Designing a minibinder for an Acidobacteriota DUF3224 protein

The starting design is a helical minibinder of 86 residues that lays its first two helices across the strands of its target, a DUF3224 domain-containing protein from an Acidobacteriota bacterium. Every structure and binding effect described here is computed, not measured.

Target sequence: MADATGAFEAKHTANTYSRTAEGDLVINAHFEGAGTGFDALFGTLSLTQKLSEAGATSGTCTWTGQSFQKDGATLGALADGTWEQLPGENKWKVVFNGEISNGDRIRTEGVIDLAAPLYTGSIFPA

Starting binder sequence: MKVELSRSQIDIIEDFGDQAEPQAADDPEQFEHRIETLALMMPEDSEARDALAAFAEDWRENYENMSPKEARDRVREILDEILADQ

Predicted structure:
Amino acid sequence: MADATGAFEAKHTANTYSRTAEGDLVINAHFEGAGTGFDALFGTLSLTQKLSEAGATSGTCTWTGQSFQKDGATLGALADGTWEQLPGENKWKVVFNGEISNGDRIRTEGVIDLAAPLYTGSIFPA
Amino acid sequence: MKVELSRSQIDIIEDFGDQAEPQAADDPEQFEHRIETLALMMPEDSEARDALAAFAEDWRENYENMSPKEARDRVREILDEILADQ
């Protein structure tokens, strides 16, 4: 990957849970923070698992969020990605590829550390 | 150092300053990453970005010979100057 053009840091504030029509477990991890060029970031990392597979150490996930730019603009973001638990730790590597409402595409690479609790990452142009 | 920061960015900086010593001791690579994150959050071409980026590079090169307390003191000097204008 080329050099990062931005970064973000967010606190893990809460989880919410639901189930799909098929009976699978939905986990929503919520975050709030800030980053390069934006005064505030709010978003949710979501994943779905069969209950029998809730102990998985890797999988796919989605991101839905908003960022509030320093110039007053509000941007939305939708991304798809993967997560992988670091062996024996409450830390997760997360990679997203996403689309911003202004037309930009980005890739992020970050780590969720539940003990902190923080989600920090780098932003790359896609 | 004169930068305009949001409340969220100020909170991040204050929390990092409070946790700098234990983080530098416990996870030097993550400490570097958080400093680099803070640098990238500063305006491009700002004195603040340059200072944080320079410290991140110094930490990467010298952390085995820099105590966690020294690292905290050095990074807090930068952060306190940034926060003084808020």

On binder helix 2, Thr37, Leu40 and Met41 cover a patch of small target residues: Gly6, Ala7, Ala34 and Gly35. Binder His33 rests on target Gly121, and binder Arg34 forms a salt bridge with target Glu9. On helix 1, Ile12 lies against the target's Glu9 and Ala34, while Gln9 hydrogen-bonds to its Lys70 and Gly35 backbone. From the binder's loops, Glu4 and Ser6 make hydrogen bonds with target Lys70 and Asp39, respectively, and Asp27 pairs with target Lys91.

Each variant is made from, and compared with, the best design so far, called the parent sequence. All mutations are in the binder.

What do T37L and M41L, both on helix 2, do?

Result: Predicted binding is about the same, and the parent sequence stays. Leu37 keeps threonine's contact with target Ala7 and also reaches Thr120, Gly121 and Ser122. Leu41 still meets target Gly35 but loses methionine's contact with Ala34, so a gain and a loss may be cancelling.

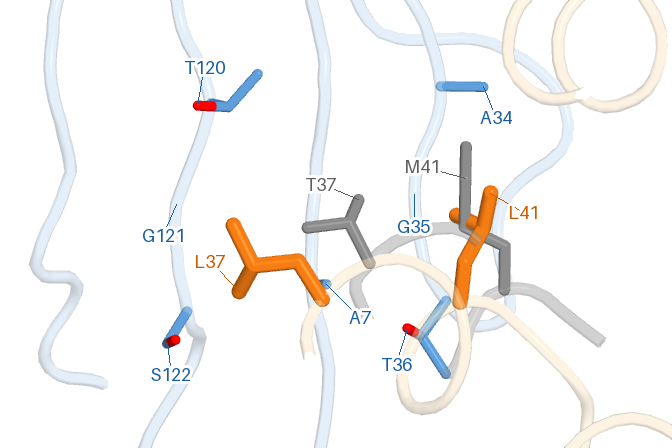
T37L and M41L near target Ala7, Ala34, Gly35 and Gly121, with old side chains gray, new ones orange and target residues blue. These views use one predicted model apiece and draw its polar contacts as dashes; the discussion ignores those that don't recur across predictions.

How does the binder fare with R34Y and L40R?

Result: It is predicted to bind far worse, and it cannot be placed reliably on the target. Tyrosine lacks the charge that pairs Arg34 with target Glu9, while arginine brings a charge to where Leu40 covers target Gly6 and Ala7. Either could be responsible.

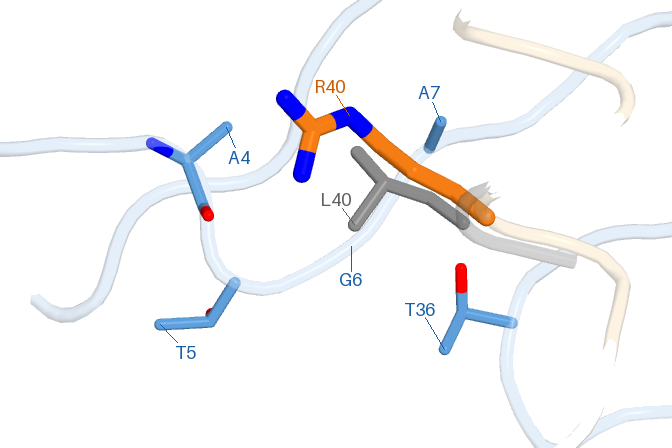
L40R, laid onto the parent sequence's pose, near target Gly6, Ala7 and Thr36.

What if L40I and M41I put two isoleucines on helix 2?

Result: This variant is predicted to bind worse, with an uncertain position on the target. Both residues stay hydrophobic, but isoleucine branches next to the backbone. It may fit the target's glycine and alanine patch less comfortably than leucine and methionine do.

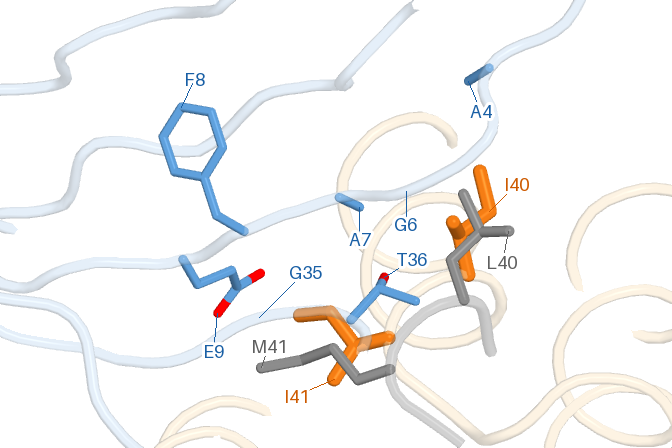
L40I and M41I beside target Gly6, Ala7 and Gly35.

What follows from L5E, in the opening loop, and I12V, on helix 1?

Result: Far worse binding is predicted, and no dependable complex emerges. Valine shortens the side chain lying against target Glu9 and Ala34. Binder Leu5 only grazes target Lys70, so any harm from glutamate might come through its charge or the binder's own fold.

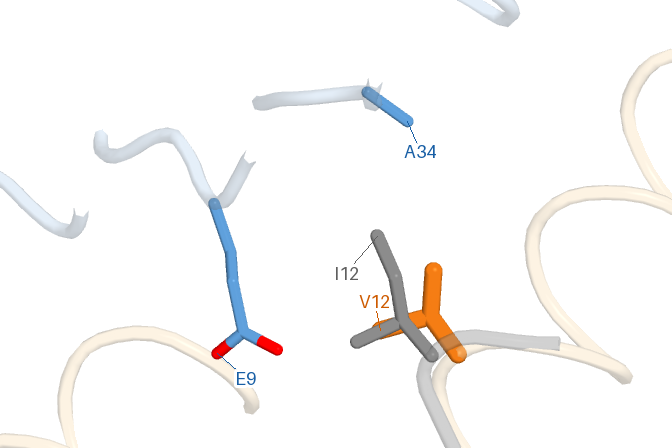
I12V, overlaid on the parent sequence's pose, with target Glu9 and Ala34.

What about L5N together with R34Y?

Result: The pair is predicted to bind far worse, and the new contacts cannot be established. Both variants containing R34Y give up the charge facing target Glu9, which makes that loss a likely cause, although neither tests it alone.

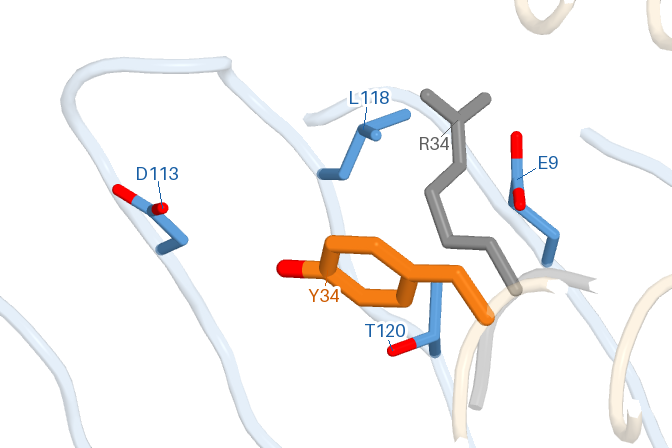
R34Y, placed on the parent sequence's pose, near target Glu9 and Leu118.

How do H33S and T37V affect the design?

Result: They leave predicted binding essentially unchanged and are not kept. Ser33 loses histidine's contact with target Gly121, while Val37, similar in shape to threonine but nonpolar, touches both Gly121 and Ala7. Binder His33 appears dispensable, at least with valine one turn away.

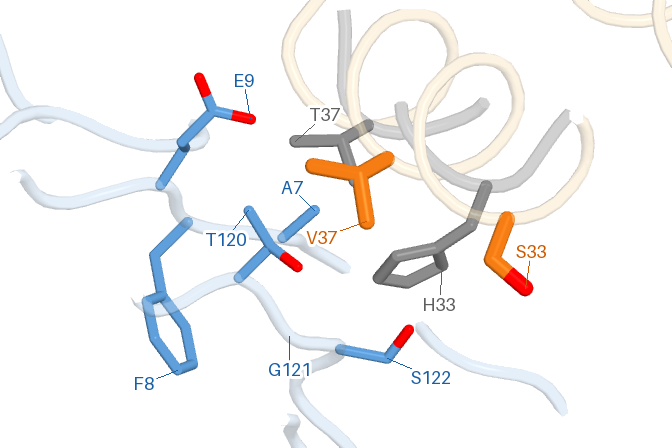
H33S and T37V near target Ala7 and Gly121.

What happens when helix 1 carries Q9T and I12K?

Result: The prediction is for worse binding, without a settled binding position. Threonine is probably too short to reproduce the hydrogen bonds from Gln9 to target Gly35 and Lys70. Lys12 could in principle pair with target Glu9, but it replaces a compact hydrophobic contact with a flexible, charged chain.

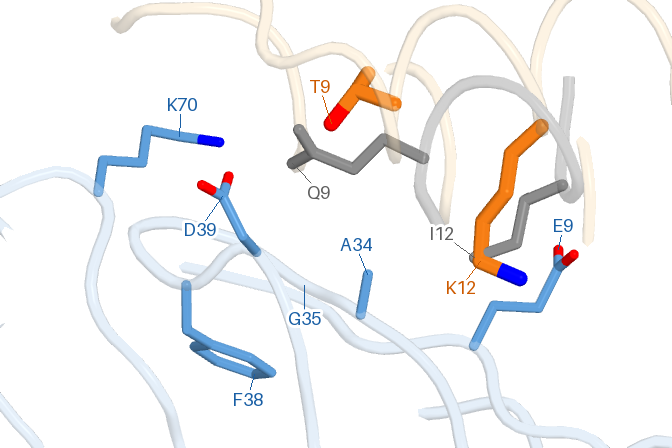
Q9T and I12K with target Glu9, Ala34, Gly35 and Lys70.

What is the effect of S6T combined with T37V?

Result: The binder is predicted to bind worse, and its placement is unclear. Since T37V is tolerated alongside H33S, suspicion falls on S6T. Binder Ser6 sits against target Asp39 and hydrogen-bonds to its backbone, a close fit that an extra methyl group may disturb.

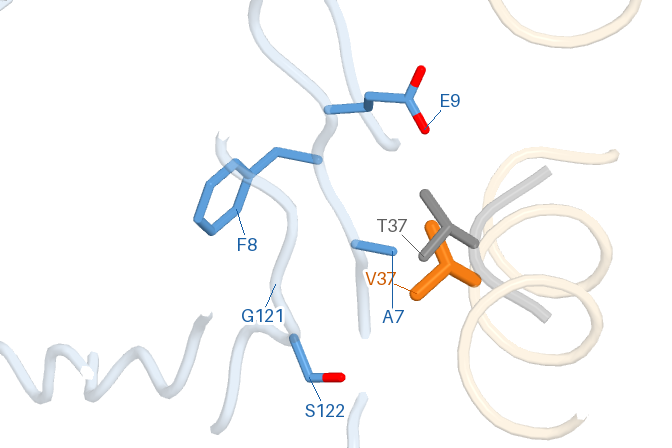
T37V beside target Ala7, Phe8 and Gly121.

What do S8K, on helix 1, and Q30Y, on helix 2, change?

Result: This variant is predicted to bind better and becomes the parent sequence. Both original residues only brush the target. The longer Lys8 forms a salt bridge with target Glu32 and lies along Gly33 and Ala40, while Tyr30 meets target Val111. Binder Met41 also trades target Ala34 for Phe8. Extending underused positions to the target's surface plausibly explains the gain, though the two contributions cannot be separated.

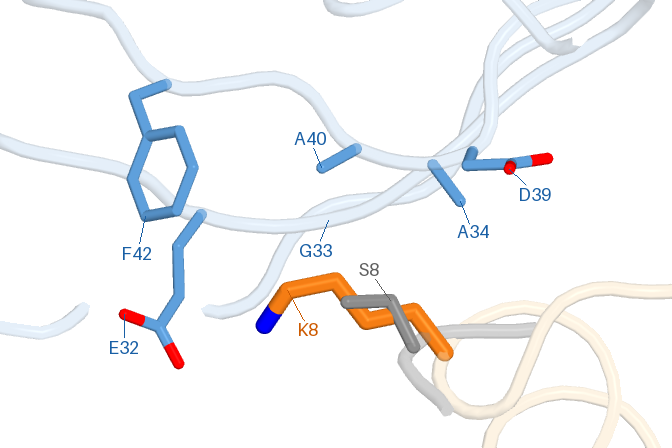
S8K with target Glu32, Gly33 and Ala40.

How does the new parent sequence respond to I12A and Y30F?

Result: Predicted binding is worse. Ala12 hardly reaches target Glu9, and Phe30, lacking tyrosine's hydroxyl, no longer rests on target Val111. Binder Arg34, Thr37 and Met41 pick up contacts, but these apparently do not make up for the looser fit at the mutated sites.

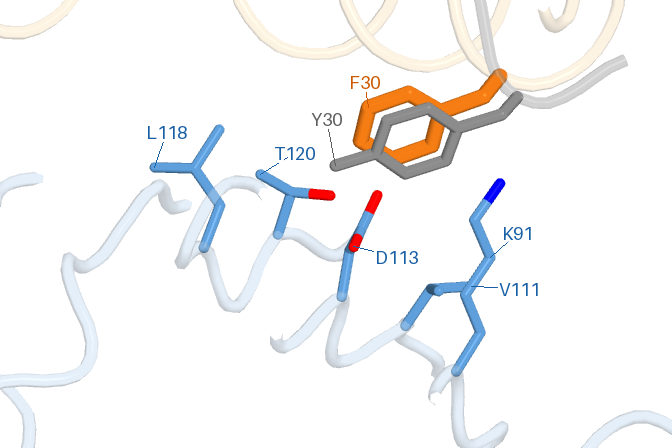
Y30F near target Val111, Asp113 and Thr120.

What comes of Q9L and M41K?

Result: The variant is predicted to bind far worse and finds no convincing place on the target. Leucine cannot make the side-chain hydrogen bonds of Gln9, and lysine puts a charge where Met41 covers target Phe8 and Gly35. Each plausibly mismatches the polarity of its site.

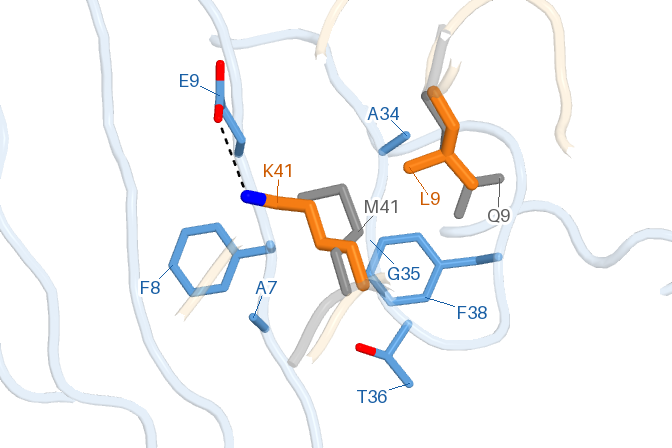
Q9L and M41K near target Phe8, Ala34 and Gly35.

What about L40M, on helix 2, with V75L, on helix 4?

Result: Better binding is predicted, and both mutations are carried forward. Met40 keeps leucine's contacts with target Gly6 and Ala7 and the backbone hydrogen bond to Thr36, while touching Thr5 in place of Ala4. Binder Met41 gains target Ala7 and Ala34 as binder Thr37 eases off Ala7. Flexible methionine may mould better to this patch, but Leu75, which has no lasting target contact, could also help through the binder's fold.

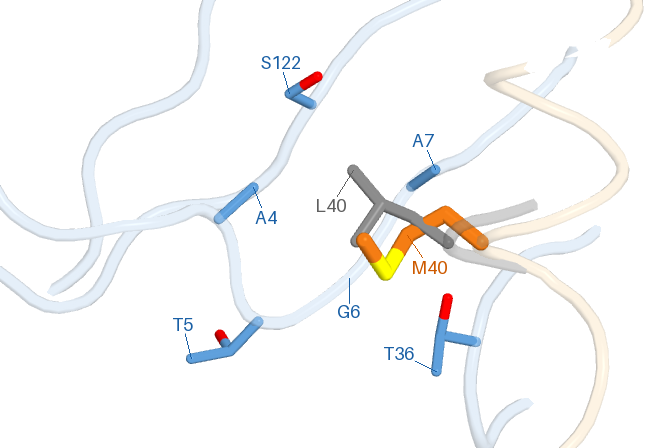
L40M against target Thr5, Gly6, Ala7 and Thr36.

How do R34T and T37I play out?

Result: Together they are predicted to bind far worse, with no trustworthy arrangement of the complex. Binder Thr37 now only skims the target, whereas Arg34 holds the salt bridge to target Glu9. A short, neutral threonine cannot replace that bridge, so R34T is the likelier cause.

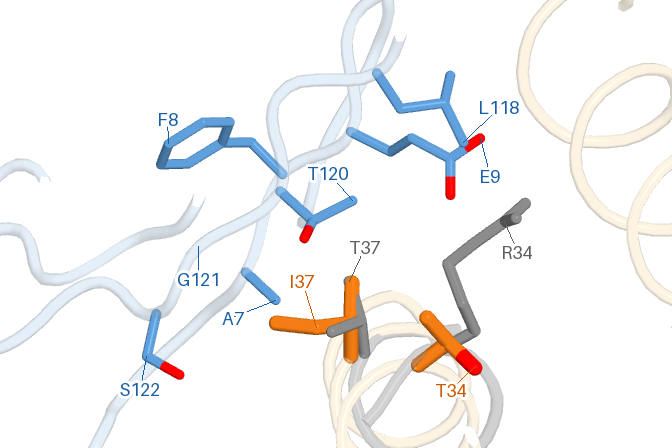
R34T and T37I near target Ala7, Glu9 and Leu118.

What if helix 1 takes I12L and Q19F?

Result: Modelled binding is far worse. Leu12 stays on target Glu9 but exchanges Ala34 for Lys11, and Phe19 loses glutamine's faint contact with target Ala116. Binder Gln9 also loses its hydrogen bond to target Gly35. Isoleucine's shape may matter, but these modest shifts do not fully explain so large a drop.

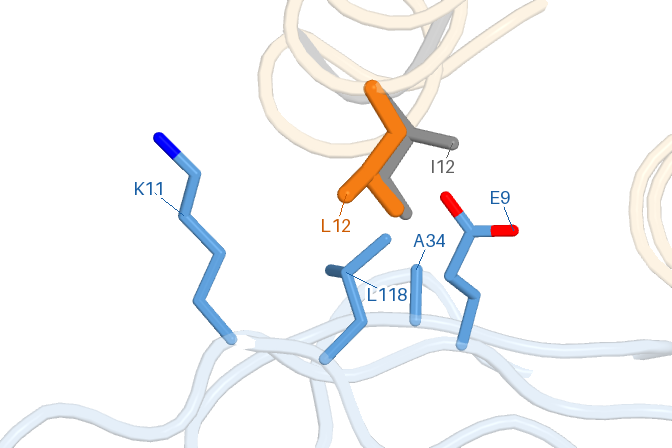
I12L with target Glu9, Lys11 and Ala34.

What is the effect of F16L, on helix 1, and W59Y, on helix 3?

Result: The variant is predicted to bind far better and takes over as the parent sequence. The contacts do not explain why, since neither position steadily touches the target before or after. Elsewhere, binder Gln9 loses its bond to target Gly35, and binder Asp15 comes close to the like-charged target Glu9. One possibility is that the smaller side chains let the binder's helices settle together more favorably.

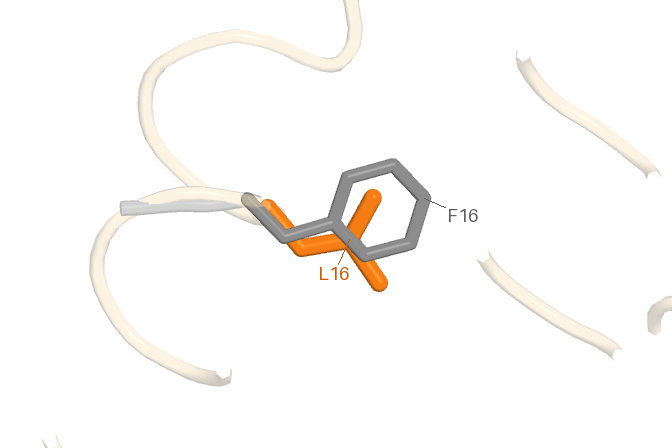
F16L, with no target residue close enough to be drawn.

How does the binder fare with S6Y and K8D?

Result: It is predicted to bind far worse, and where it would sit is uncertain. Aspartate puts a negative charge where Lys8 pairs with target Glu32, probably turning attraction into repulsion. Tyrosine may also be too bulky for the place Ser6 occupies against target Asp39.

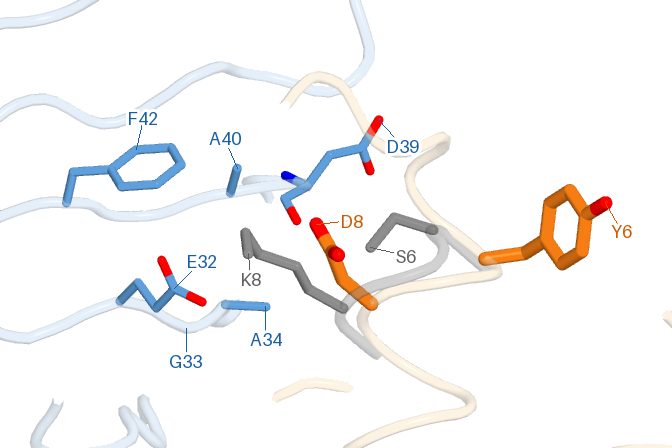
S6Y and K8D, laid onto the parent sequence's pose, near target Glu32 and Asp39.

What do Y30N and H33Y do on helix 2?

Result: Predicted binding holds about level, so the parent sequence is retained. His33 hydrogen-bonds to target Thr120, whereas Tyr33 lies over the target's Thr120 and Gly121 and bonds to its Ser122 and Glu109 backbone. Binder position 30 makes only glancing contact with either side chain. New hydrogen bonds need not bring a net gain, perhaps because they replace bonds to water.

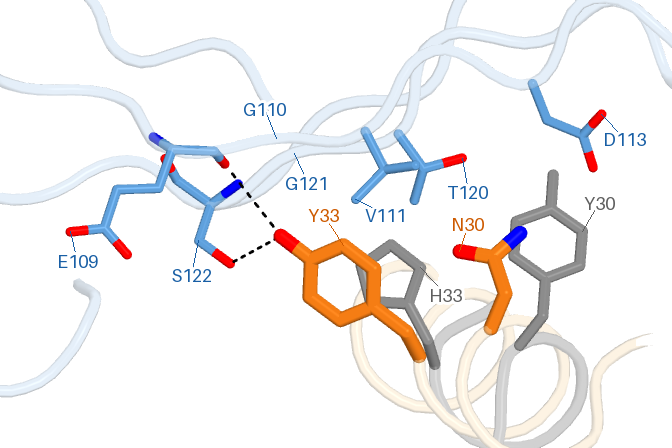
Y30N and H33Y near target Glu109, Val111, Thr120 and Ser122.

What happens with I12K and T37M?

Result: Far worse binding is predicted, with no reliable fit to inspect. Lysine again removes the isoleucine resting on target Glu9, and every variant that replaces Ile12 has lost ground. Methionine might also crowd the space near target Ala7 and Gly121, which binder Thr37 touches only lightly.

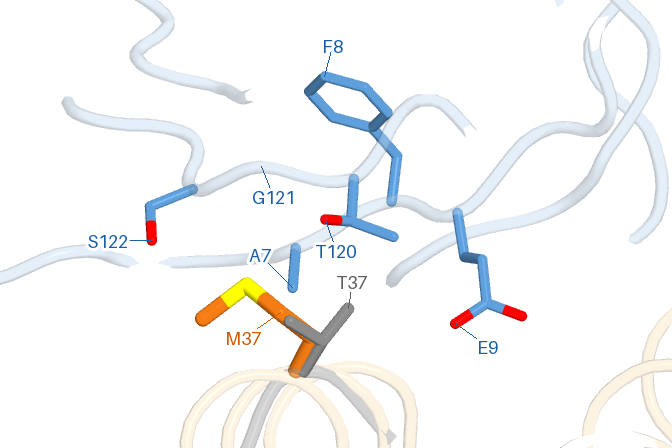
T37M beside target Ala7, Phe8 and Gly121.

What follows from R34H and M40Q?

Result: This variant is predicted to bind far worse. His34 still reaches target Glu9, but a hydrogen bond replaces the salt bridge and the contact with target Leu118 disappears. Gln40 keeps the backbone bond to target Thr36 yet no longer covers Gly6 and Ala7. Binder Gln9 also lets go of target Lys70. Polar side chains seem poor substitutes for a full charge at one site and a hydrophobic surface at the other.

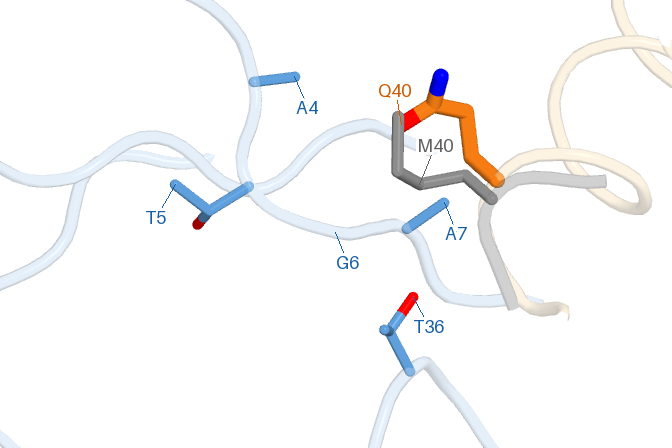
M40Q with target Gly6, Ala7 and Thr36.

Which design comes out best overall? It is the one carrying S8K, F16L, Q30Y, L40M, W59Y and V75L. It is predicted to bind far better than the starting design, and its interface is modelled with confidence.

Final binder sequence: MKVELSRKQIDIIEDLGDQAEPQAADDPEYFEHRIETLAMMMPEDSEARDALAAFAEDYRENYENMSPKEARDRLREILDEILADQ

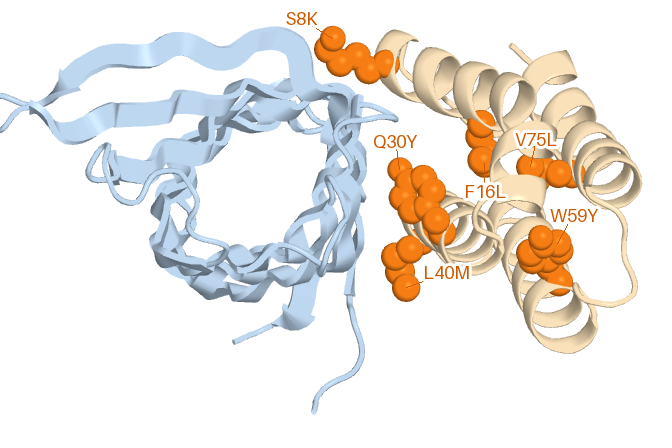
The final complex, with the target pale blue, the binder pale orange and side chains that differ from the start as orange spheres.

What does this target want from a binder? Because mutations come in pairs, the preferences at single positions are inferences. The predictions favor long, positively charged side chains facing the target's glutamates: binder Arg34 at Glu9 and binder Lys8 at Glu32. Over the target's glycine and alanine patch they favor flexible hydrophobic residues, with methionine at binder positions 40 and 41 in the best design. They also favor keeping the binder's small Ser6 against target Asp39, its polar Gln9 near target Lys70 and its Ile12 against target Glu9. The contacts of binder Glu4 and Asp27 persist but are untested.

Binder positions 30, 33 and 37 tolerate some variation, and positions off the interface deserve attention, as Leu16 with Tyr59 shows. The predictions argue against replacing Arg34 or Ile12, enlarging Ser6, reversing the charge at position 8, removing the amide of Gln9, or putting charged, polar or beta-branched side chains at positions 40 and 41.